Antibody recognition of a methyltransferase type 11 domain

A surface that mixes charged and oily side chains poses a double problem: a binder must cover the hydrocarbon while giving any charge it buries a partner in place of water. This site, on a methyltransferase type 11 domain-containing protein from Actinomycetes, was such a surface, with arginines lying among aromatic and aliphatic residues on helices, strands and loops.

Target: MSVRHRLFAAMYDTLSASVERRELSPRRARLLSPLAGTVVDVGAGTGANLRHFRHADRVILVEPDPYMRARLRARLGESPVPVEVSDADAEHLPLPDGTADAVVFTLVLCSVPDQRLALLEARRVLKPGGTLAVLEHVRGQGRAARWQDRLDGLWGRCVAPGCHLNRNTVASIGEGGFEFTEVSRLEAPAVALATPIIAGTAVKRSEP

Starting antibody Fv: VH: QVQLQESGAEVMKPGASVKISCKATGYNSTIYLREWVKQRPGHGLEWIGEILPIFSAAYYNEKFKGKATFTADTSSNTAYMQLSSLTSEDSAVYYCARSQAPIDYWGQGTTLTVSS VL: DIELTQSPATLSVTPGDSVSLSCRASQSVDNFLHWYQQKSHESPRLLIKYISTLESGIPSRFSGSGSGTDFTLSINSVETEDFGMYFCQQLGGGEITFGGGTKLEIK

Predicted structure:
């Protein structure tokens, strides 16, 4: 990895922390605080969502990476609602059919092995009319897509291992049997590589 | 705050090459796209291309491939455009600009005159 | 390349008039359509981004509308400082393109 690549990764880390504070954290709060009942947080990572679950009866935090789970467990006190941690993955959620009121994906669909399978699992565990809540960076259009495609390999190797800049996640959500009830776009500043970001809710269609 | 300062006007002979500079201040310029735009009297605005300075990664409008070459010096926050094999058709004002999705800040422009 | 056609080429008005400037794209640009003002001997200035969002510091007499391929910049009650060139720009394609411009001039 070249000196230029390492400098880009370091500068991006600084910008990401700022974007999280200024843009993502307020959106997480707006997206997650209204969620009620049983909520599944897929790809909980190191717990960026914990403090934003305000009205859920309980949250199941799904994180297959043991390093991430250890850090998550150290932060569980940040949650104002009951939480539990599972070592399952996005393609095999630890719930029976039709038992979750909401499933949450925040900055995780870019890195799951198969978006289609992850979304099918979300659909399986959701109750009829259940909510899919998403906060994801996605492939843009035109110029943005061109740069995302050109730099995707560097991104996945040097900045966000396993993550892709250029997934068509909105299309995948629709194909997974969900219909957006609310969606917005954020064009974050900087080089526009990890933007646009979508934030919104979708409902499980009663029949595909 | 955000400022783009271009080099001064140039008068050149046909066949020569010229290098226009664009110094950025007031933001972290290495990770934002830098645009180059040509404006001839009566011809509106033509996008030449763009560069991502930190990687010197450039993309050119097909019309300007072989005419324009972009480089960047990240230590001085300066981007450069070289125009080669100048003709009278290259006489124009050349703008450097920043892109944060739309182009939101423009340099003052560099007037290039190519005359025999 | 996505071609942007602006009309009219010139619009002569009296201060206080309300005007509309047209920009038509050769194919859909989604919401990636922006408007710039360029006064005589000045650099372009961003007025409106994403069809209808005013850039900070731009007077509310400017507004944008449209969708898909047809877009309009409206100026409600033109002021003397508004005379100049207006360009639309698209980012929906792989390359950036500008319209040919509309000159707003005093009658």
């Amino acid at each position: 990895m070249s000196v230029r690549h390492r400098l880009f990764a370091a500068m991006y880390d600084t910008l990401s922390a700022s974007v999280e504070r200024r843009e993502l954290s307020p959106r997480r709060a707006r997206l997650l605080s209204p969620l009620a009942g049983t909520v599944v947080d897929v790809g909980a990572g190191t717990g960026a969502n914990l403090r934003h679950f305000r009205h859920a009866d309980r949250v199941i935090l799904v994180e297959p990476d043991p390093y991430m789970r250890a850090r998550l467990r150290a932060r569980l006190g940040e949650s104002p609602v009951p939480v539990e941690v599972s070592d399952a993955d996005a393609e095999h959620l630890p719930l029976p059919d039709g038992t979750a009121d909401a499933v949450v994906f925040t900055l995780v669909l870019c890195s799951v092995p198969d978006q289609r399978l992850a979304l099918l699992e979300a659909r399986r565990v959701l109750k009829p009319g259940g909510t899919l809540a998403v906060l994801e960076h996605v492939r843009g259009q035109g110029r943005a897509a061109r740069w995302q495609d050109r730099l995707d390999g560097l991104w996945g190797r040097c900045v966000a291992p396993g993550c892709h800049l250029n997934r068509n996640t909105v299309a995948s959500i629709g194909e997974g049997g969900f219909e957006f009830t609310e969606v917005s776009r954020l064009e974050a500043p900087a080089v526009a590589l990890a933007t646009p970001i979508i934030a919104g809710t979708a409902v499980k269609r009663s029949e595909p | 705050q955000v400022q783009l300062q271009e080099s001064g006007a140039e008068v050149m002979k046909p066949g020569a090459s010229v290098k226009i500079s664009c110094k950025a201040t007031g933001y972290n310029s290495t990770i934002y796209l830098r645009e180059w735009v040509k404006q001839r009297p009566g011809h509106g605005l033509e996008w030449i291309g763009e560069i991502l300075p930190i990687f010197s990664a450039a993309y050119y409008n097909e019309k300007f491939k072989g005419k324009a070459t972009f480089t960047a010096d990240t230590s001085s926050n300066t981007a450069y455009m070289q125009l080669s094999s100048l003709t009278s058709e290259d006489s124009a004002v050349y703008y450097c600009a920043r892109s944060q999705a739309p182009i939101d800040y423009w340099g003052q422009g560099t007037t290039l005159t190519v005359s025999s | 390349d996505i071609e942007l056609t602006q009309s009219p080429a010139t619009l002569s008005v009296t201060p206080g008039d309300s005007v509309s400037l047209s920009c038509r794209a050769s194919q859909s640009v989604d919401n990636f359509l922006h408007w710039y003002q360029q006064k005589s001997h000045e650099s372009p200035r961003l007025l409106i981004k994403y069809i209808s969002t005013l850039e900070s510091g731009i007077p509310s007499r400017f507004s944008g509308s449209g969708s898909g391929t047809d877009f309009t910049l409206s100026i409600n009650s033109v002021e003397t400082e508004d005379f100049g060139m207006y360009f639309c720009q698209q980012l929906g394609g792989g390359e950036i393109t500008f319209g040919g411009g509309t000159k707003l001039e005093i009658k």

All structures and changes in binding described here were predicted, not measured. The prefixes H: and L: mark the antibody's heavy and light chains, each numbered sequentially, and residues without a prefix belong to the target.

The first candidate changed F to Y at position L:32 and G to E at position L:93. Predicted binding was about the same, and the starting design was retained. The aromatic ring moved from Q141 to E187 and gained a hydrogen bond there. In the third light-chain loop, however, backbone hydrogen bonds from L:93 to R143 and from L:G94 to R146 were lost. Gain and loss may have cancelled.

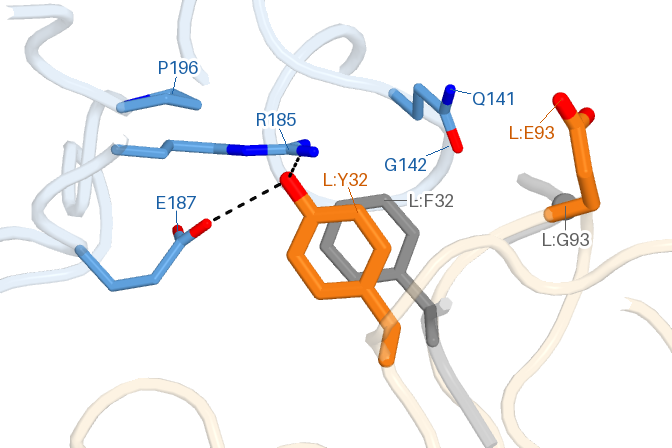
Y at L:32 and E at L:93 near Q141, G142, R185 and E187, with old side chains gray, new ones orange and target residues blue. Dashes in these pictures mark polar contacts in a single prediction; the text goes by what most predictions agree on, which may be fewer bonds.

Changing L to Y at position H:33 and A to W at position H:57 was predicted to impair binding severely. Both original residues lay against W147, from the first and second heavy-chain loops. Two larger rings may have crowded it, but the complex could not be modelled reliably.

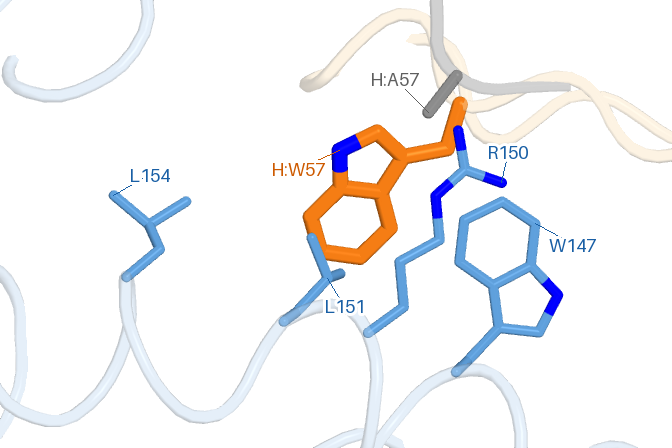
A to W at H:57, overlaid on the earlier pose beside W147, R150 and L151.

The next candidate, I to Y at position H:31 with Y to F at position H:32, was far less likely to bind, by the model. H:I31 had nestled against F8, M11 and L15, and H:Y32 had hydrogen-bonded to the A190 backbone. Added bulk or the missing hydroxyl could have been responsible, though no dependable structure emerged.

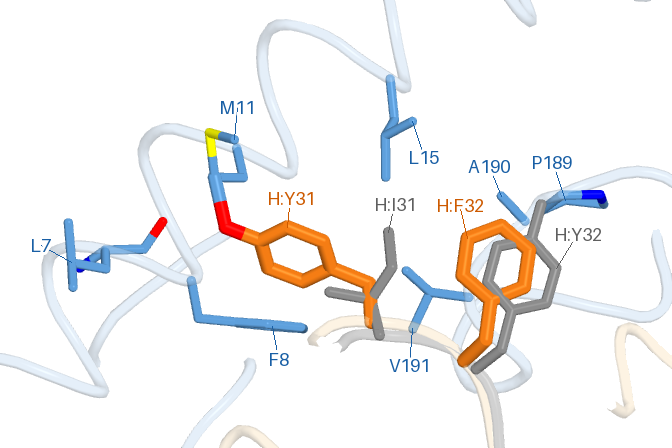
Y at H:31 and F at H:32 near F8, M11, L15 and A190.

E to V at position H:50 and D to L at position L:30 gave a large predicted loss. H:E50 had formed salt bridges with R143 and R146 and a hydrogen bond with W147, none of which valine can make. L:D30 had only grazed Q141. The new pose was uncertain, but the heavy-chain edit seemed the likelier cause.

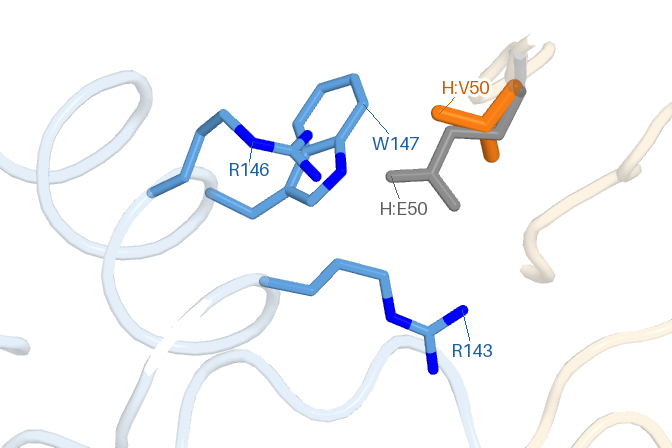
E to V at H:50, overlaid on the earlier pose beside R143, R146 and W147.

With N to V at position H:28 and F to D at position H:55, predicted binding was much weaker. H:N28 had scarcely reached M11, whereas H:F55 had rested against H5, F8 and L154. No convincing pose was found, but a carboxylate would be costly to strip of water in so oily a patch.

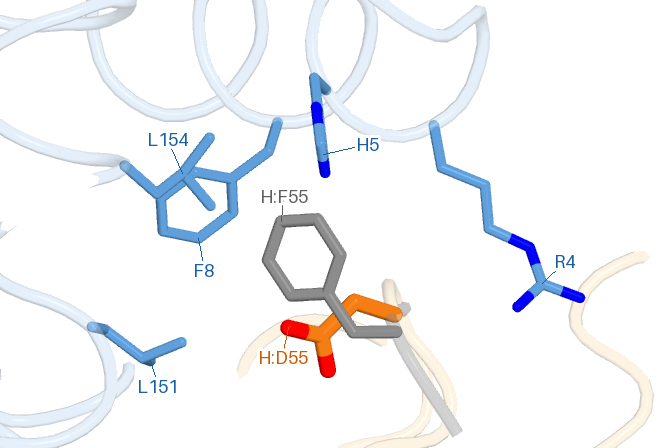
F to D at H:55, overlaid on the earlier pose among H5, F8 and L154.

F to E at position H:55 and Y to W at position H:59 were predicted to diminish binding sharply. An acid again replaced the ring beside F8, while the tyrosine lying against R146 became bulkier. Without a trustworthy structure, the effects could not be separated.

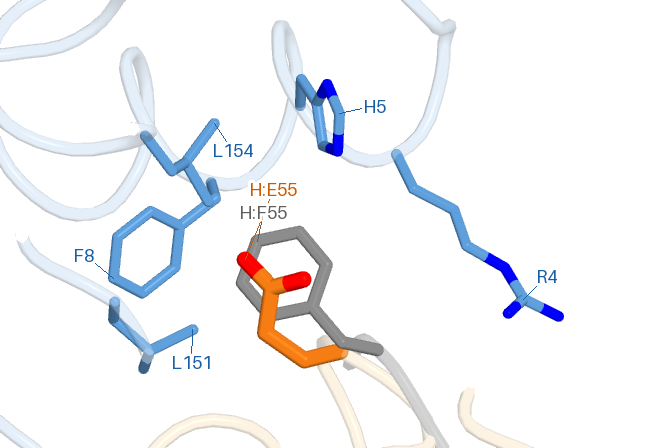
F to E at H:55, overlaid on the earlier pose among H5, F8 and L154.

Y to R at position H:32 and Y to N at position H:59 brought a steep predicted loss, with no reliable pose. The edits removed the rings that had covered A190 and R146, and the added positive charge may have been unwelcome near an arginine-rich surface.

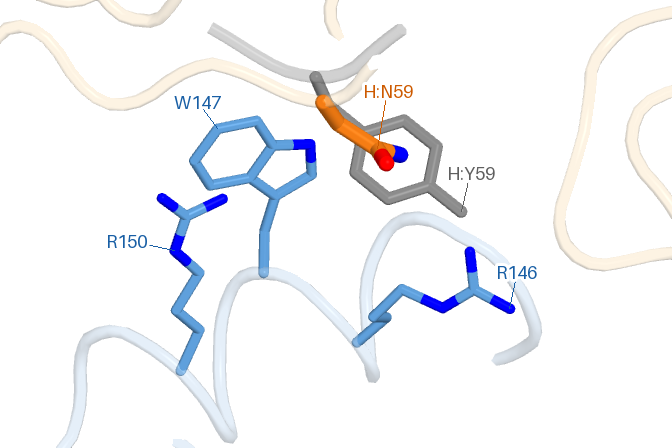
Y to N at H:59 near R146, W147 and R150.

G to L at position L:92 and G to D at position L:94 were predicted to improve binding, and this became the best design so far. Leucine settled against Q141, which glycine had only brushed. Aspartate kept the backbone hydrogen bond to R146. Its charge may have suited that arginine, although no salt bridge appeared.

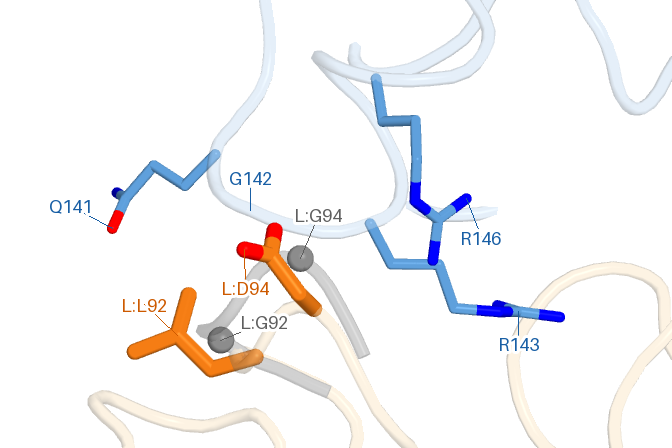
L at L:92 and D at L:94 near Q141, G142, R143 and R146.

On that background, Y to S at position H:59 and S to R at position H:99 made binding far less likely, by the model. The ring against R146 was gone, and the small serine that had hydrogen-bonded to R143 became a long cation. Repulsion was plausible, though the pose remained unresolved.

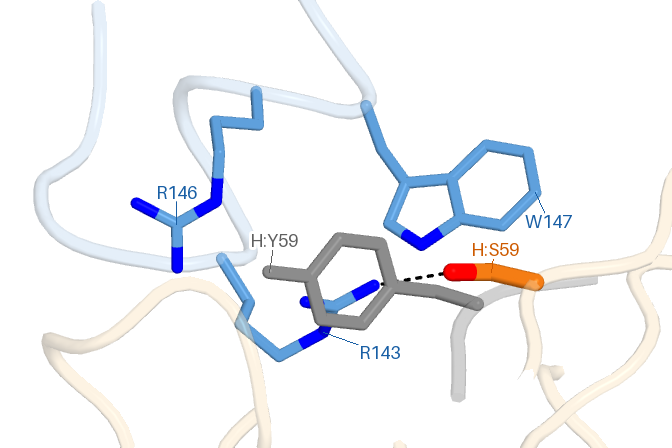
Y to S at H:59 near R143, R146 and W147.

L to F at position H:33 and A to L at position H:101 left predicted binding essentially unchanged, and neither was kept. Phenylalanine held on to W147 and reached A192. In the third heavy-chain loop, leucine met E187, where alanine had lightly touched R143. H:F55 and H:Y59 gained contacts, but H:L52 lost W147, suggesting a rearrangement with no net benefit.

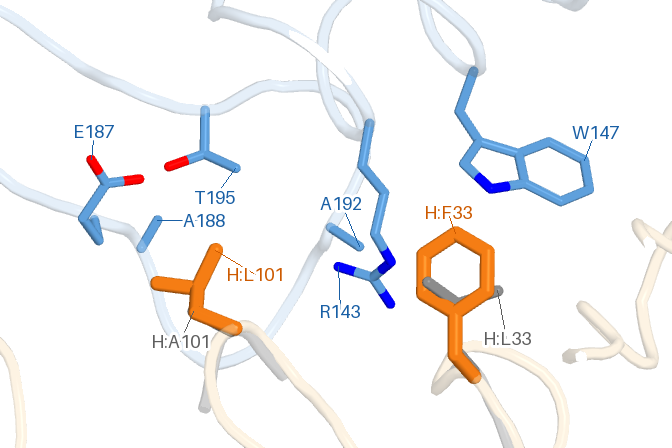
F at H:33 and L at H:101 near R143, W147, E187 and A192.

Predicted binding fell greatly with I to G at position H:54 and G to L at position L:93. Position H:54 lost its close fit with F8 and its backbone hydrogen bond to R4, and L:L91 came away from R143. Position L:93 kept its backbone bond to R143, so the loss of isoleucine was the likelier cause. New contacts, including a salt bridge from L:D94 to R146, did not compensate.

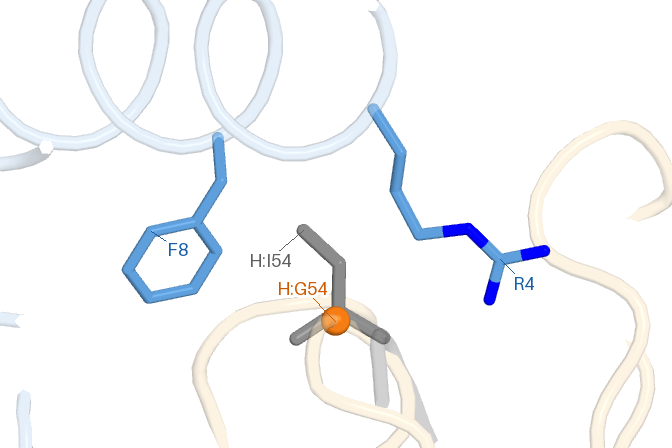
I to G at H:54 beside R4 and F8.

A to L at position H:57 and L to I at position L:91 gave a predicted gain, and both were carried forward. The leucine at H:57 extended the contact with W147 to R150, while L:91 largely withdrew from R143. H:L52 reached L151, and H:I31 formed a backbone hydrogen bond with A192. A moderately larger side chain may have filled space beside W147 without crowding it.

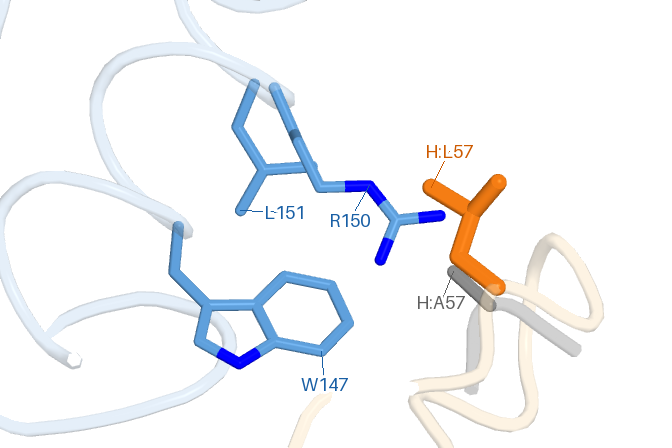
A to L at H:57 beside W147, R150 and L151.

A to L at position H:101 and D to E at position L:30 were predicted to impair binding, and were set aside. Leucine touched A194, but the backbone hydrogen bond from H:101 to R143 was lost. Glutamate preserved a salt bridge with R185 and added a hydrogen bond to Q141, and H:Q100 gained one to A190. The bond to R143, absent before the earlier leucine edit here, perhaps outweighed these gains.

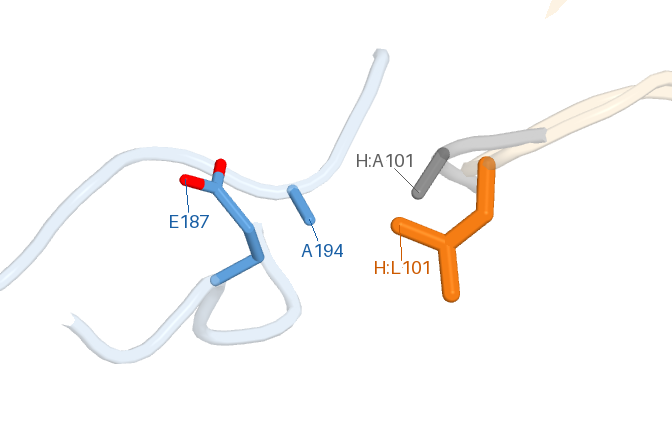
A to L at H:101 near E187 and A194.

L to F at position H:33 and F to S at position H:55 produced a large predicted loss. Serine gave up the ring's contacts with H5, F8 and L154, reinforcing the inference that this position needed hydrophobic bulk. Phenylalanine at H:33, tolerated earlier, still met W147, but the backbone bonds from H:31 and H:33 to A192 disappeared, so it may have shared the cost.

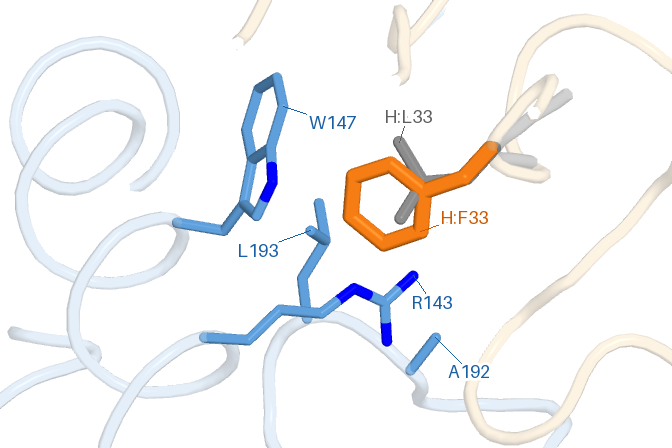
L to F at H:33 near W147, A192 and L193.

Q to T at position H:100 and F to Y at position L:32 were predicted to boost binding, and both were kept. Threonine gave up contact with P189 but retained a backbone hydrogen bond to A194. Tyrosine stayed against E187, hydrogen-bonded to it and also reached R185. This time it came with L:G93 intact, which may explain why the pair fared better than the first candidate.

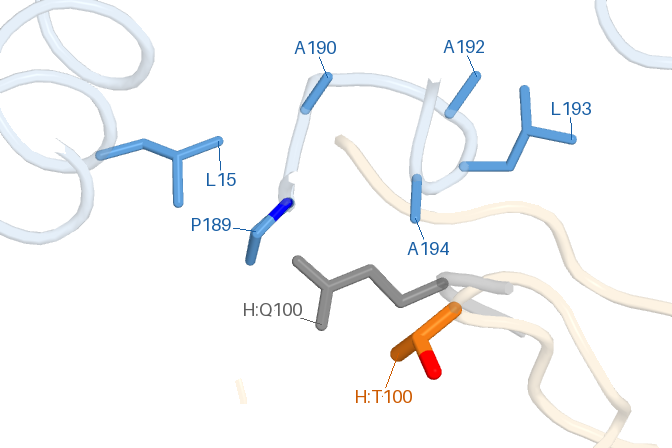
Q to T at H:100 near P189, A190 and A194.

That candidate was the best overall, with a confidently modelled interface and much stronger predicted binding than the start. It carried H:L57, H:T100, L:Y32, L:I91, L:L92 and L:D94.

Final design: VH: QVQLQESGAEVMKPGASVKISCKATGYNSTIYLREWVKQRPGHGLEWIGEILPIFSLAYYNEKFKGKATFTADTSSNTAYMQLSSLTSEDSAVYYCARSTAPIDYWGQGTTLTVSS VL: DIELTQSPATLSVTPGDSVSLSCRASQSVDNYLHWYQQKSHESPRLLIKYISTLESGIPSRFSGSGSGTDFTLSINSVETEDFGMYFCQQILGDEITFGGGTKLEIK

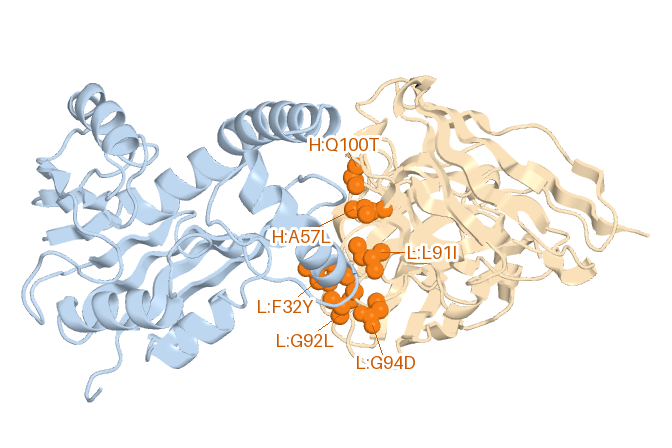
The final complex, with the target pale blue, the binder pale orange and side chains that differ from the start as orange spheres.

Because edits came in pairs, the lessons for single positions remained inferences. Around R143 and R146, the predictions favored acids at H:35 and H:50, tyrosine at H:59, and small residues at H:99, H:101 and L:93 that preserved hydrogen bonds. Across F8, M11, W147 and L154, they favored phenylalanine at H:55 and aliphatic side chains at H:31, H:33, H:52, H:54 and H:57, with backbone bonds to A192 and A194 alongside. On the light chain, they favored tyrosine at L:32 for E187, an acid at L:30 for R185 and leucine at L:92 for Q141. They disfavored polar or tiny residues against F8, oversized rings around W147, and removing an acid or adding a cation beside the arginines.